User: The target is a globin from Paracoccaceae. Where does this nanobody sit on it?

Target: MSRPAEIPPPLHPDQVALIEASFTRVLRHKAALADLVYERYFALDPQARGLFPPDLTVQRAKVMQALTSIVRSLHSDADLSRLAEGLARSHQRFGLTGQQYQHMATAIIGALHDSLGAGLTDETRSSWQAAFDRLLPMVSDAQARLDGAD

Starting nanobody: DVQLVESGGGLVQPGGSLRLSCAASGFTFSEYPMGWFRQAPGKEREFIGAITILFGSTFYAVSEWGRFTISRDNSKNTLYLQMNSLRPEDTAVYYCAAVREGYITSPESYDYWGQGTLVTVSS

Backbone model:
């Protein structure tokens, strides 16, 4: 059993604020953002397409709920950790790998870029990346614990 | 015409409490992160804390040690700073500020500033 990946330091308050501001702007068109996320995700992992129904209405809502919960939790490592446990538990039966979680994070950041264009500054993009760099190791650790890796 | 107007400053004894208010107008208050800063004589403007827009997350300078609480009421376009256990070192002019985008801890990023309210902590 591998040990958990190194967890980066907590997000700086400036990073949380940039993430919240950019997310507020995309929330006005969240159905469009969710479509962009899945387009990019399936481009990164074409084999995953067969695991999803033709109608993605439920999945679009779920990814937007997850994003909202992530942004809500960024100010608190305890909240973020509880979110990570919930994500691991809800996906436990799928046996997802770290790479699959990373593909989704990459797709989300790409979709934010598609939606905001030049409005997604380098600082804001790197802040979103830092958020996922913080979250994904927590999810992987929680997944390992649920699988009984202790 | 953007305005931020602080109020609630004054003279208070050490150990006392004050609640500052910042009334905002001329912009969509709910879309702006807000910050509180202070400036003591001879010192640079110091970040106290900030509150975000989507979920109202609050961030505080490490030095405040839990004595200060920031809140906002979007229905009244008002930002608040509750200050407890005040010390002579808290004597300063207190400013509220609004930022559309940028670093909430950096005064250079803020778009709009109030004129300030004086807080004096003295026996």
């Amino acid at each position: 059993m591998s040990r958990p990946a190194e967890i980066p330091p907590p997000l700086h308050p400036d990073q949380v604020a940039l993430i919240e501001a950019s997310f507020t702007r995309v929330l006005r068109h969240k159905a469009a953002l969710a479509d962009l996320v899945y387009e990019r995700y399936f481009a990164l992992d074409p084999q995953a397409r067969g695991l999803f129904p033709p109608d993605l209405t439920v999945q679009r809502a779920k990814v937007m709920q997850a994003l909202t919960s992530i942004v809500r939790s960024l100010h608190s490592d305890a909240d973020l950790s509880r979110l990570a446990e919930g994500l691991a538990r809800s996906h436990q039966r799928f046996g997802l790998t770290g790479q699959q979680y990373q593909h989704m994070a990459t797709a989300i950041i790409g979709a934010l870029h598609d939606s905001l264009g030049a409005g997604l500054t380098d600082e804001t993009r790197s802040s979103w990346q830092a958020a996922f760099d913080r979250l994904l190791p927590m999810v992987s650790d929680a997944q390992a614990r649920l699988d009984g890796a202790d | 015409d953007v305005q931020l107007v602080e109020s609630g400053g004054g003279l208070v004894q050490p150990g006392g409490s004050l609640r500052l208010s910042c009334a905002a107008s001329g912009f969509t208050f709910s879309e702006y992160p807000m910050g509180w800063f202070r400036q003591a004589p001879g010192k640079e403007r110091e970040f106290i804390g900030a509150i975000t827009i989507l979920f109202g997350s609050t961030f505080y300078a490490v030095s405040e040690w839990g004595r200060f609480t920031i809140s906002r009421d979007n229905s009244k376009n008002t930002l608040y700073l509750q200050m407890n256990s005040l010390r002579p070192e808290d004597t300063a002019v207190y400013y509220c500020a609004a930022v559309r985008e940028g670093y909430i801890t950096s005064p250079e990023s803020y778009d709009y500033w109030g004129q300030g309210t004086l807080v004096t902590v003295s026996s």

Advisor: Its CDR2 and CDR3 loops cover a mostly helical surface, including target residues P13 to R28 and T68 to H75. Every structure and binding outcome here is computed, with nothing measured. Numbering is sequential along each chain, without an antibody scheme. Each variant is compared with the reference, the best design so far.

User: What does T105Q do in the binder's CDR3?

Advisor: It is predicted to bind more weakly. Threonine hydrogen-bonds to target D14 through both backbone and side chain, whereas the glutamine variant cannot be placed reliably. A short hydroxyl side chain probably suits this carboxylate.

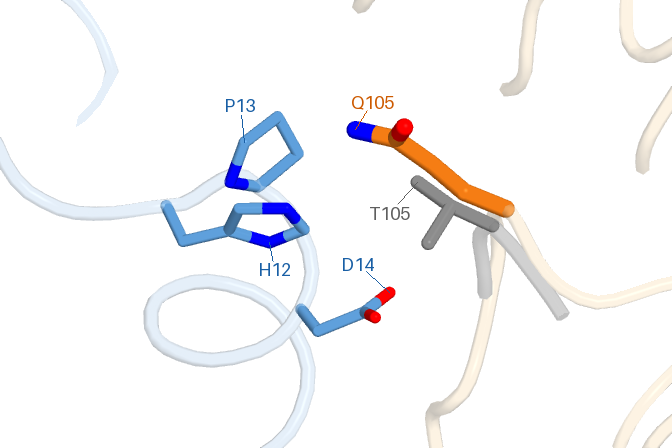
T105Q near target H12, P13 and D14, with the old side chain gray, the new one orange and target residues blue. Each close-up shows one of several predicted models, with close polar atoms joined by dashes; the discussion ignores those that don't recur across predictions.

User: And E31Y in CDR1?

Advisor: Predicted binding is about unchanged, so the reference stays. Tyrosine rests against target R28, which glutamate only grazes, but binder L54 loses target L27. The effects may cancel.

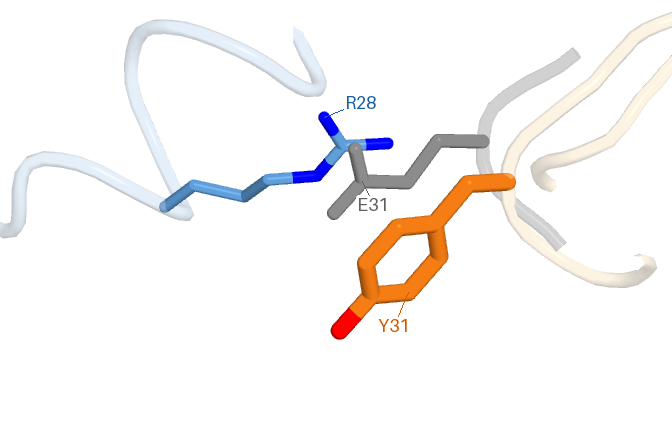
E31Y beside target R28.

User: What about I53P in CDR2?

Advisor: The calculation favors it, and it becomes the reference. Isoleucine lies against target T24, while proline only brushes E20 and T24. However, binder F55 gains packing and a backbone hydrogen bond with target E20, suggesting that proline sets a useful loop shape. Binder R100 also ends up near the like-charged target R25.

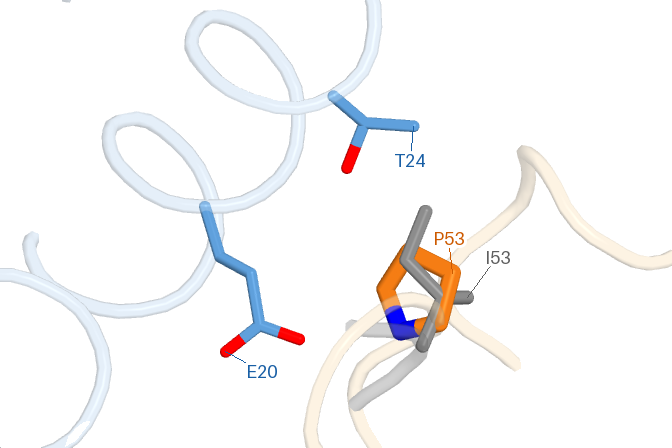
I53P with target E20 and T24.

User: How does F59R fare, further along CDR2?

Advisor: By the model, it is far less likely to bind. Phenylalanine covers target P13, V16 and H75, and with arginine there is no dependable placement. A long, charged side chain may suit this largely nonpolar patch poorly.

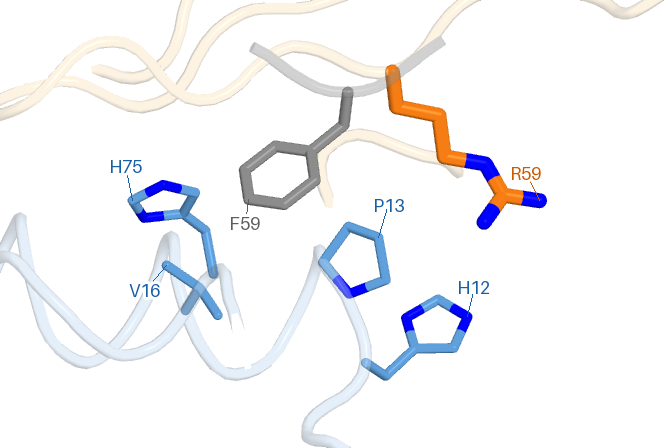
F59R near target H12, P13, V16 and H75.

User: What does T105Q do with P53 in place?

Advisor: It is disfavored again. Glutamine only skims target H12 and D14, losing threonine's hydrogen bonds. Binder S57 gains a hydrogen bond to target E20, but binder L54 and Y103 lose their packing against target E20 and L18, respectively.

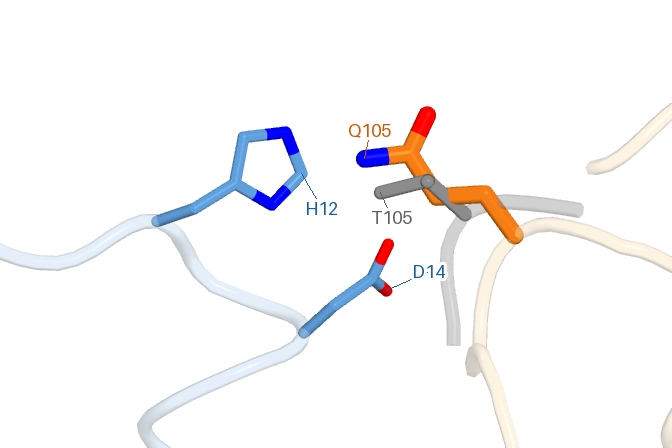
T105Q beside target H12 and D14.

User: And the shorter amide, T105N?

Advisor: Predicted binding is much weaker. The model finds no trustworthy arrangement to replace threonine's hold on target D14. Both amides can hydrogen-bond, so threonine's geometry seems to matter beyond polarity alone.

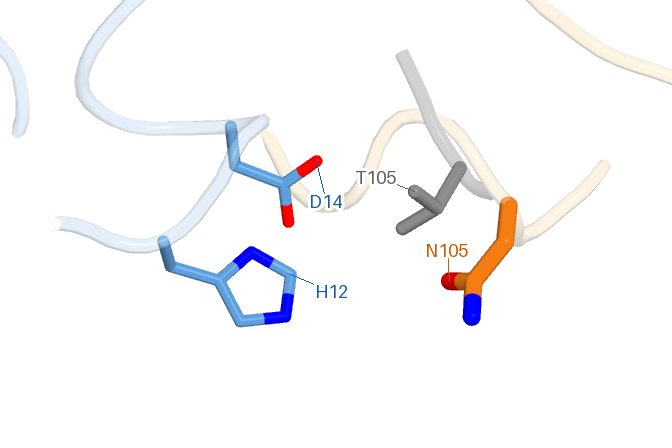
T105N beside target H12 and D14.

User: What happens with R100Y in CDR3?

Advisor: This variant is predicted to bind more tightly and is carried forward. Arginine puts a positive charge near target R25, whereas tyrosine lies against it and forms backbone and side-chain hydrogen bonds. Replacing repulsion with contact plausibly explains the gain. Binder Y103 also picks up packing and a hydrogen bond with target E123.

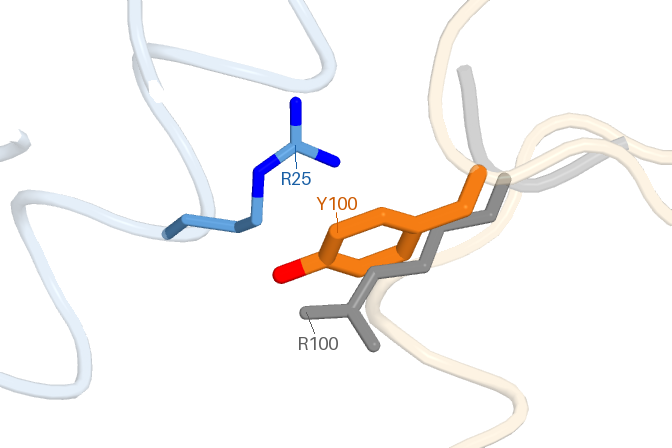
R100Y beside target R25.

User: And P33M in CDR1?

Advisor: The calculation strongly disfavors it. Proline sits against target A21, while methionine meets A17 instead, and binder T52 loses its own contact there. Binder Y100 loses its backbone bond to target R25, and binder E101 shifts its packing from target T121 to L18. The longer side chain appears to displace its neighbors.

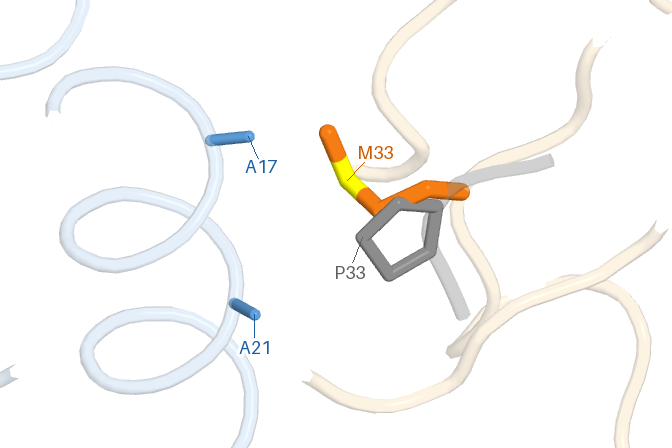
P33M with target A17 and A21.

User: What about F59T?

Advisor: It is about as likely to bind, by the model, and F59 stays. Threonine keeps target P13 but gives up V16 and H75. The ring therefore seems dispensable, and arginine's trouble more likely comes from its charge or length.

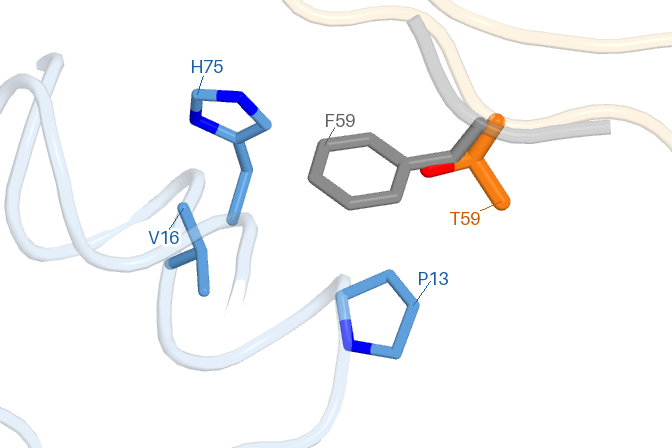
F59T with target P13, V16 and H75.

User: How does P33L compare with the reference?

Advisor: It is predicted to bind far more weakly. Leucine leaves target A21 and hardly reaches A17. As with methionine, binder T52 loses target A17 and binder Y100 loses its backbone bond to target R25. Binder E101's hydrogen bond to target T121 goes too. Proline's compact, rigid shape apparently offers something these larger nonpolar residues lack.

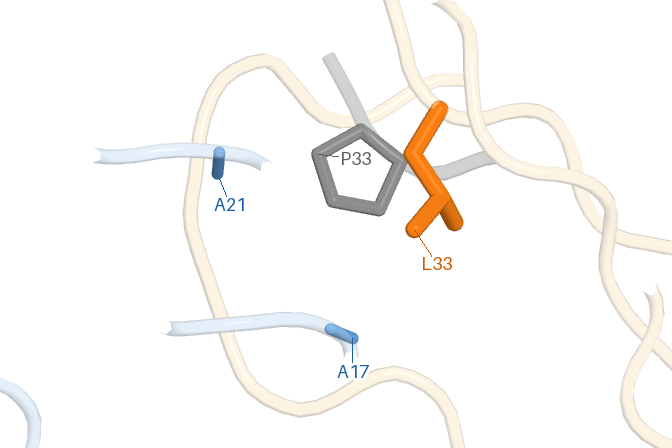
P33L with target A17 and A21.

User: And I104Q in CDR3?

Advisor: Binding becomes much less likely, by the model. Isoleucine nestles against target P13, D14 and A17, with its backbone bonded to D14, while the glutamine variant has no reliable placement. Nonpolar packing may hold that backbone in position.

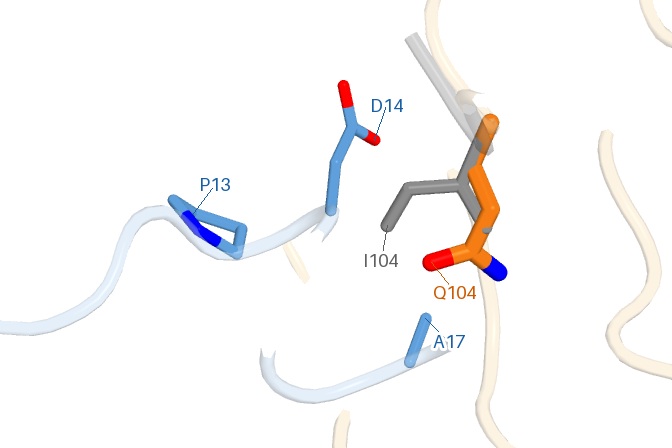
I104Q near target P13, D14 and A17.

User: What does E101Q do in the same loop?

Advisor: It is favored by the calculation and becomes the reference. Glutamate makes a salt bridge with target R25 and hydrogen bonds to T121 and T124. Glutamine trades these for a bond to the backbone of target G119, still touching T121. Its amide can donate a hydrogen bond, which may suit this target loop. Elsewhere, binder S30 bonds to target R28 as binder E31 loses its salt bridge there, and binder Y103 loses its bond to target E123. With so many losses, the contacts do not fully explain the gain.

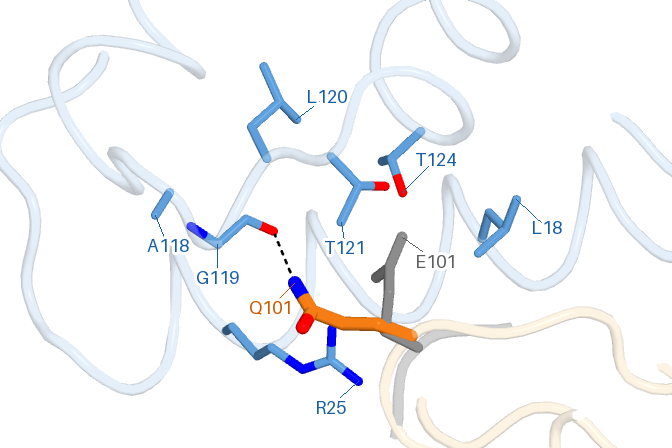
E101Q among target R25, G119, T121 and T124.

User: What about L54Y in CDR2?

Advisor: Much weaker binding is predicted. Leucine contacts target E20 and F23, with a backbone hydrogen bond to E20, and tyrosine abandons these for T24. Binder P53 also loses target A21, although binder S57 gains a bond to target E20. The ring may be too bulky for leucine's place.

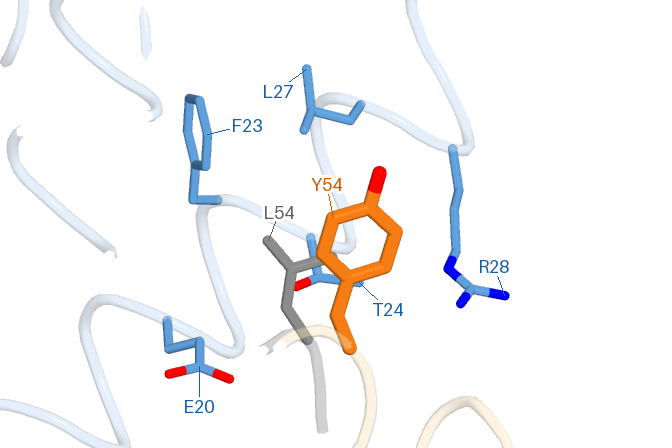
L54Y near target E20, F23, T24, L27 and R28.

User: And G102R in CDR3?

Advisor: This change is heavily disfavored by the calculation. Both residues only graze target L18, so direct contact explains little. Binder S30 and P53 lose their links to target R28 and A21, and binder Y100 its backbone bond to target R25. Binder E31 gains a salt bridge with target R28, and binder S57 a hydrogen bond to target H75. Glycine may permit a loop shape that arginine disturbs.

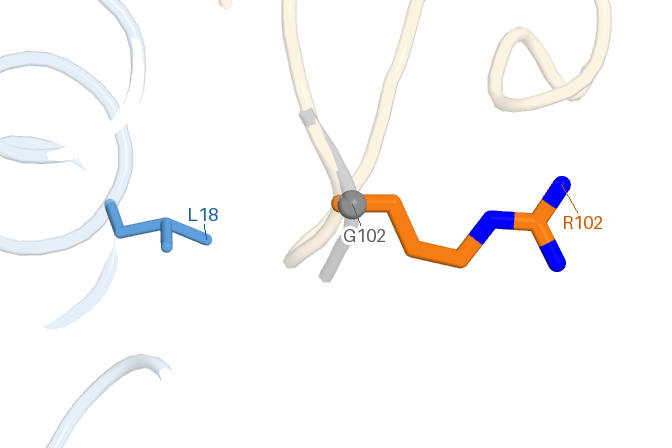
G102R beside target L18.

User: How does I104R fare?

Advisor: The model makes it far less likely to bind. As with glutamine, the complex is too uncertain to read new contacts. Both results suggest that the patch around target P13 and A17 prefers a nonpolar partner.

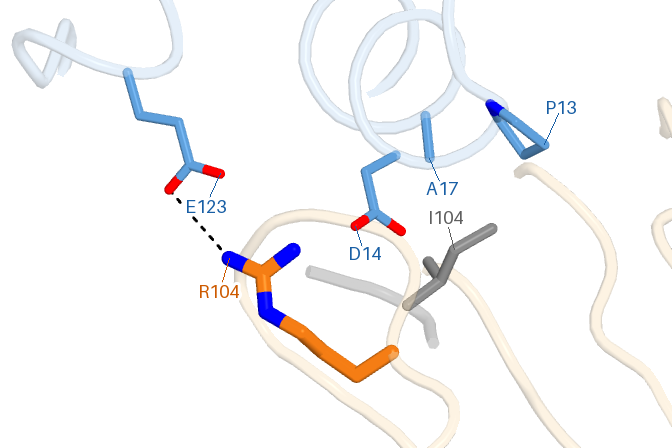
I104R near target P13, D14, A17 and E123.

User: What about S57R in CDR2?

Advisor: Tighter binding is predicted, making this the reference. Serine simply touches target H75. Arginine keeps that contact and hydrogen-bonds to both H75 and the backbone of target R72, probably thanks to its reach and multiple donors. Binder L54 regains target L27, while binder F59 loses H75. At target R28, binder E31 trades packing for a salt bridge and binder S30 loses its bond.

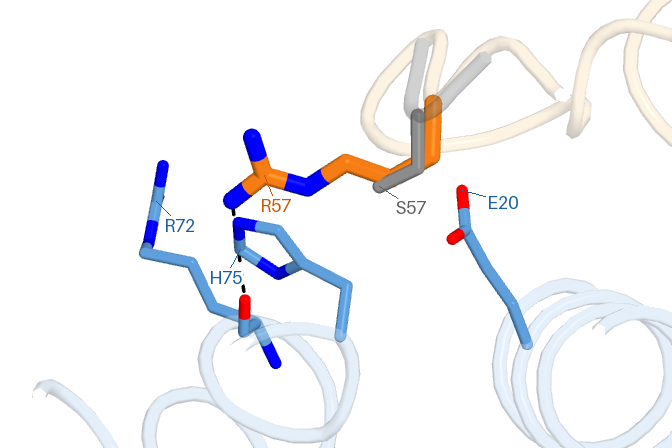
S57R with target E20, R72 and H75.

User: And G56Y next door?

Advisor: The prediction is essentially level, so glycine stays. Either residue scarcely reaches target E20, and the ring seems to find nothing useful to touch.

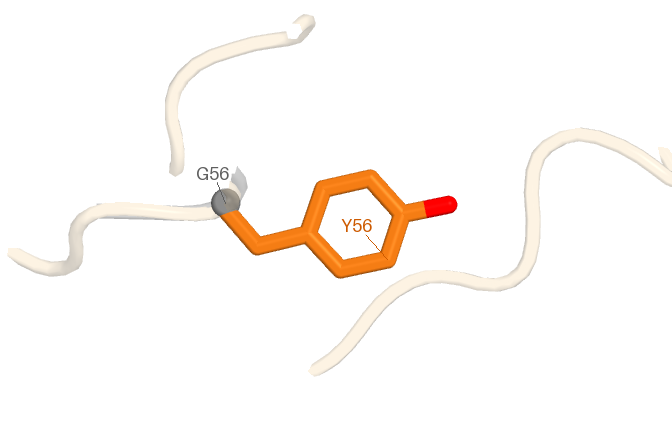
G56Y, with no target residue close enough to be drawn.

User: Which design comes out best overall?

Advisor: The one carrying I53P, S57R, R100Y and E101Q. It is predicted to bind far more tightly than the start, and its modelled interface is confident.

Final nanobody: DVQLVESGGGLVQPGGSLRLSCAASGFTFSEYPMGWFRQAPGKEREFIGAITPLFGRTFYAVSEWGRFTISRDNSKNTLYLQMNSLRPEDTAVYYCAAVYQGYITSPESYDYWGQGTLVTVSS

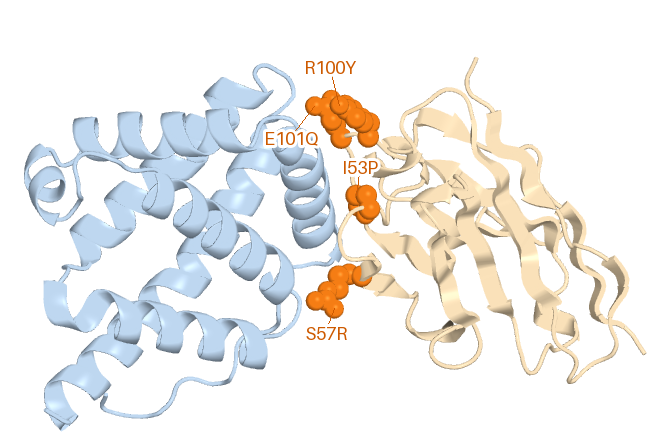
The whole final complex, target pale blue and binder pale orange, with side chains that differ from the start as orange spheres.

User: What does this target want from a binder?

Advisor: The predictions favor hydrogen bonds to two target carboxylates, each surrounded by close packing. At target D14, binder I104 supplies a nonpolar side chain and T105 a short hydroxyl, with Y103 alongside. At target E20, binder T52 and the backbones of L54 and F55 supply the bonds, apparently helped by proline at 53. That leucine and phenylalanine also cover nonpolar target residues such as F23 and V71.

Around these anchors, the calculation prefers binder tyrosine at 100 against target R25, neutral glutamine at 101 by target G119, and arginine at 57 reaching target R72 and H75. It also favors keeping the binder's compact P33 and G102. Binder positions 31, 56 and 59 allow some latitude, accepting tyrosine, tyrosine and threonine, respectively.

The predictions argue against amides at 105, long polar or charged residues at 104, arginine at 59 or 100, and added bulk at 33, 54 or 102.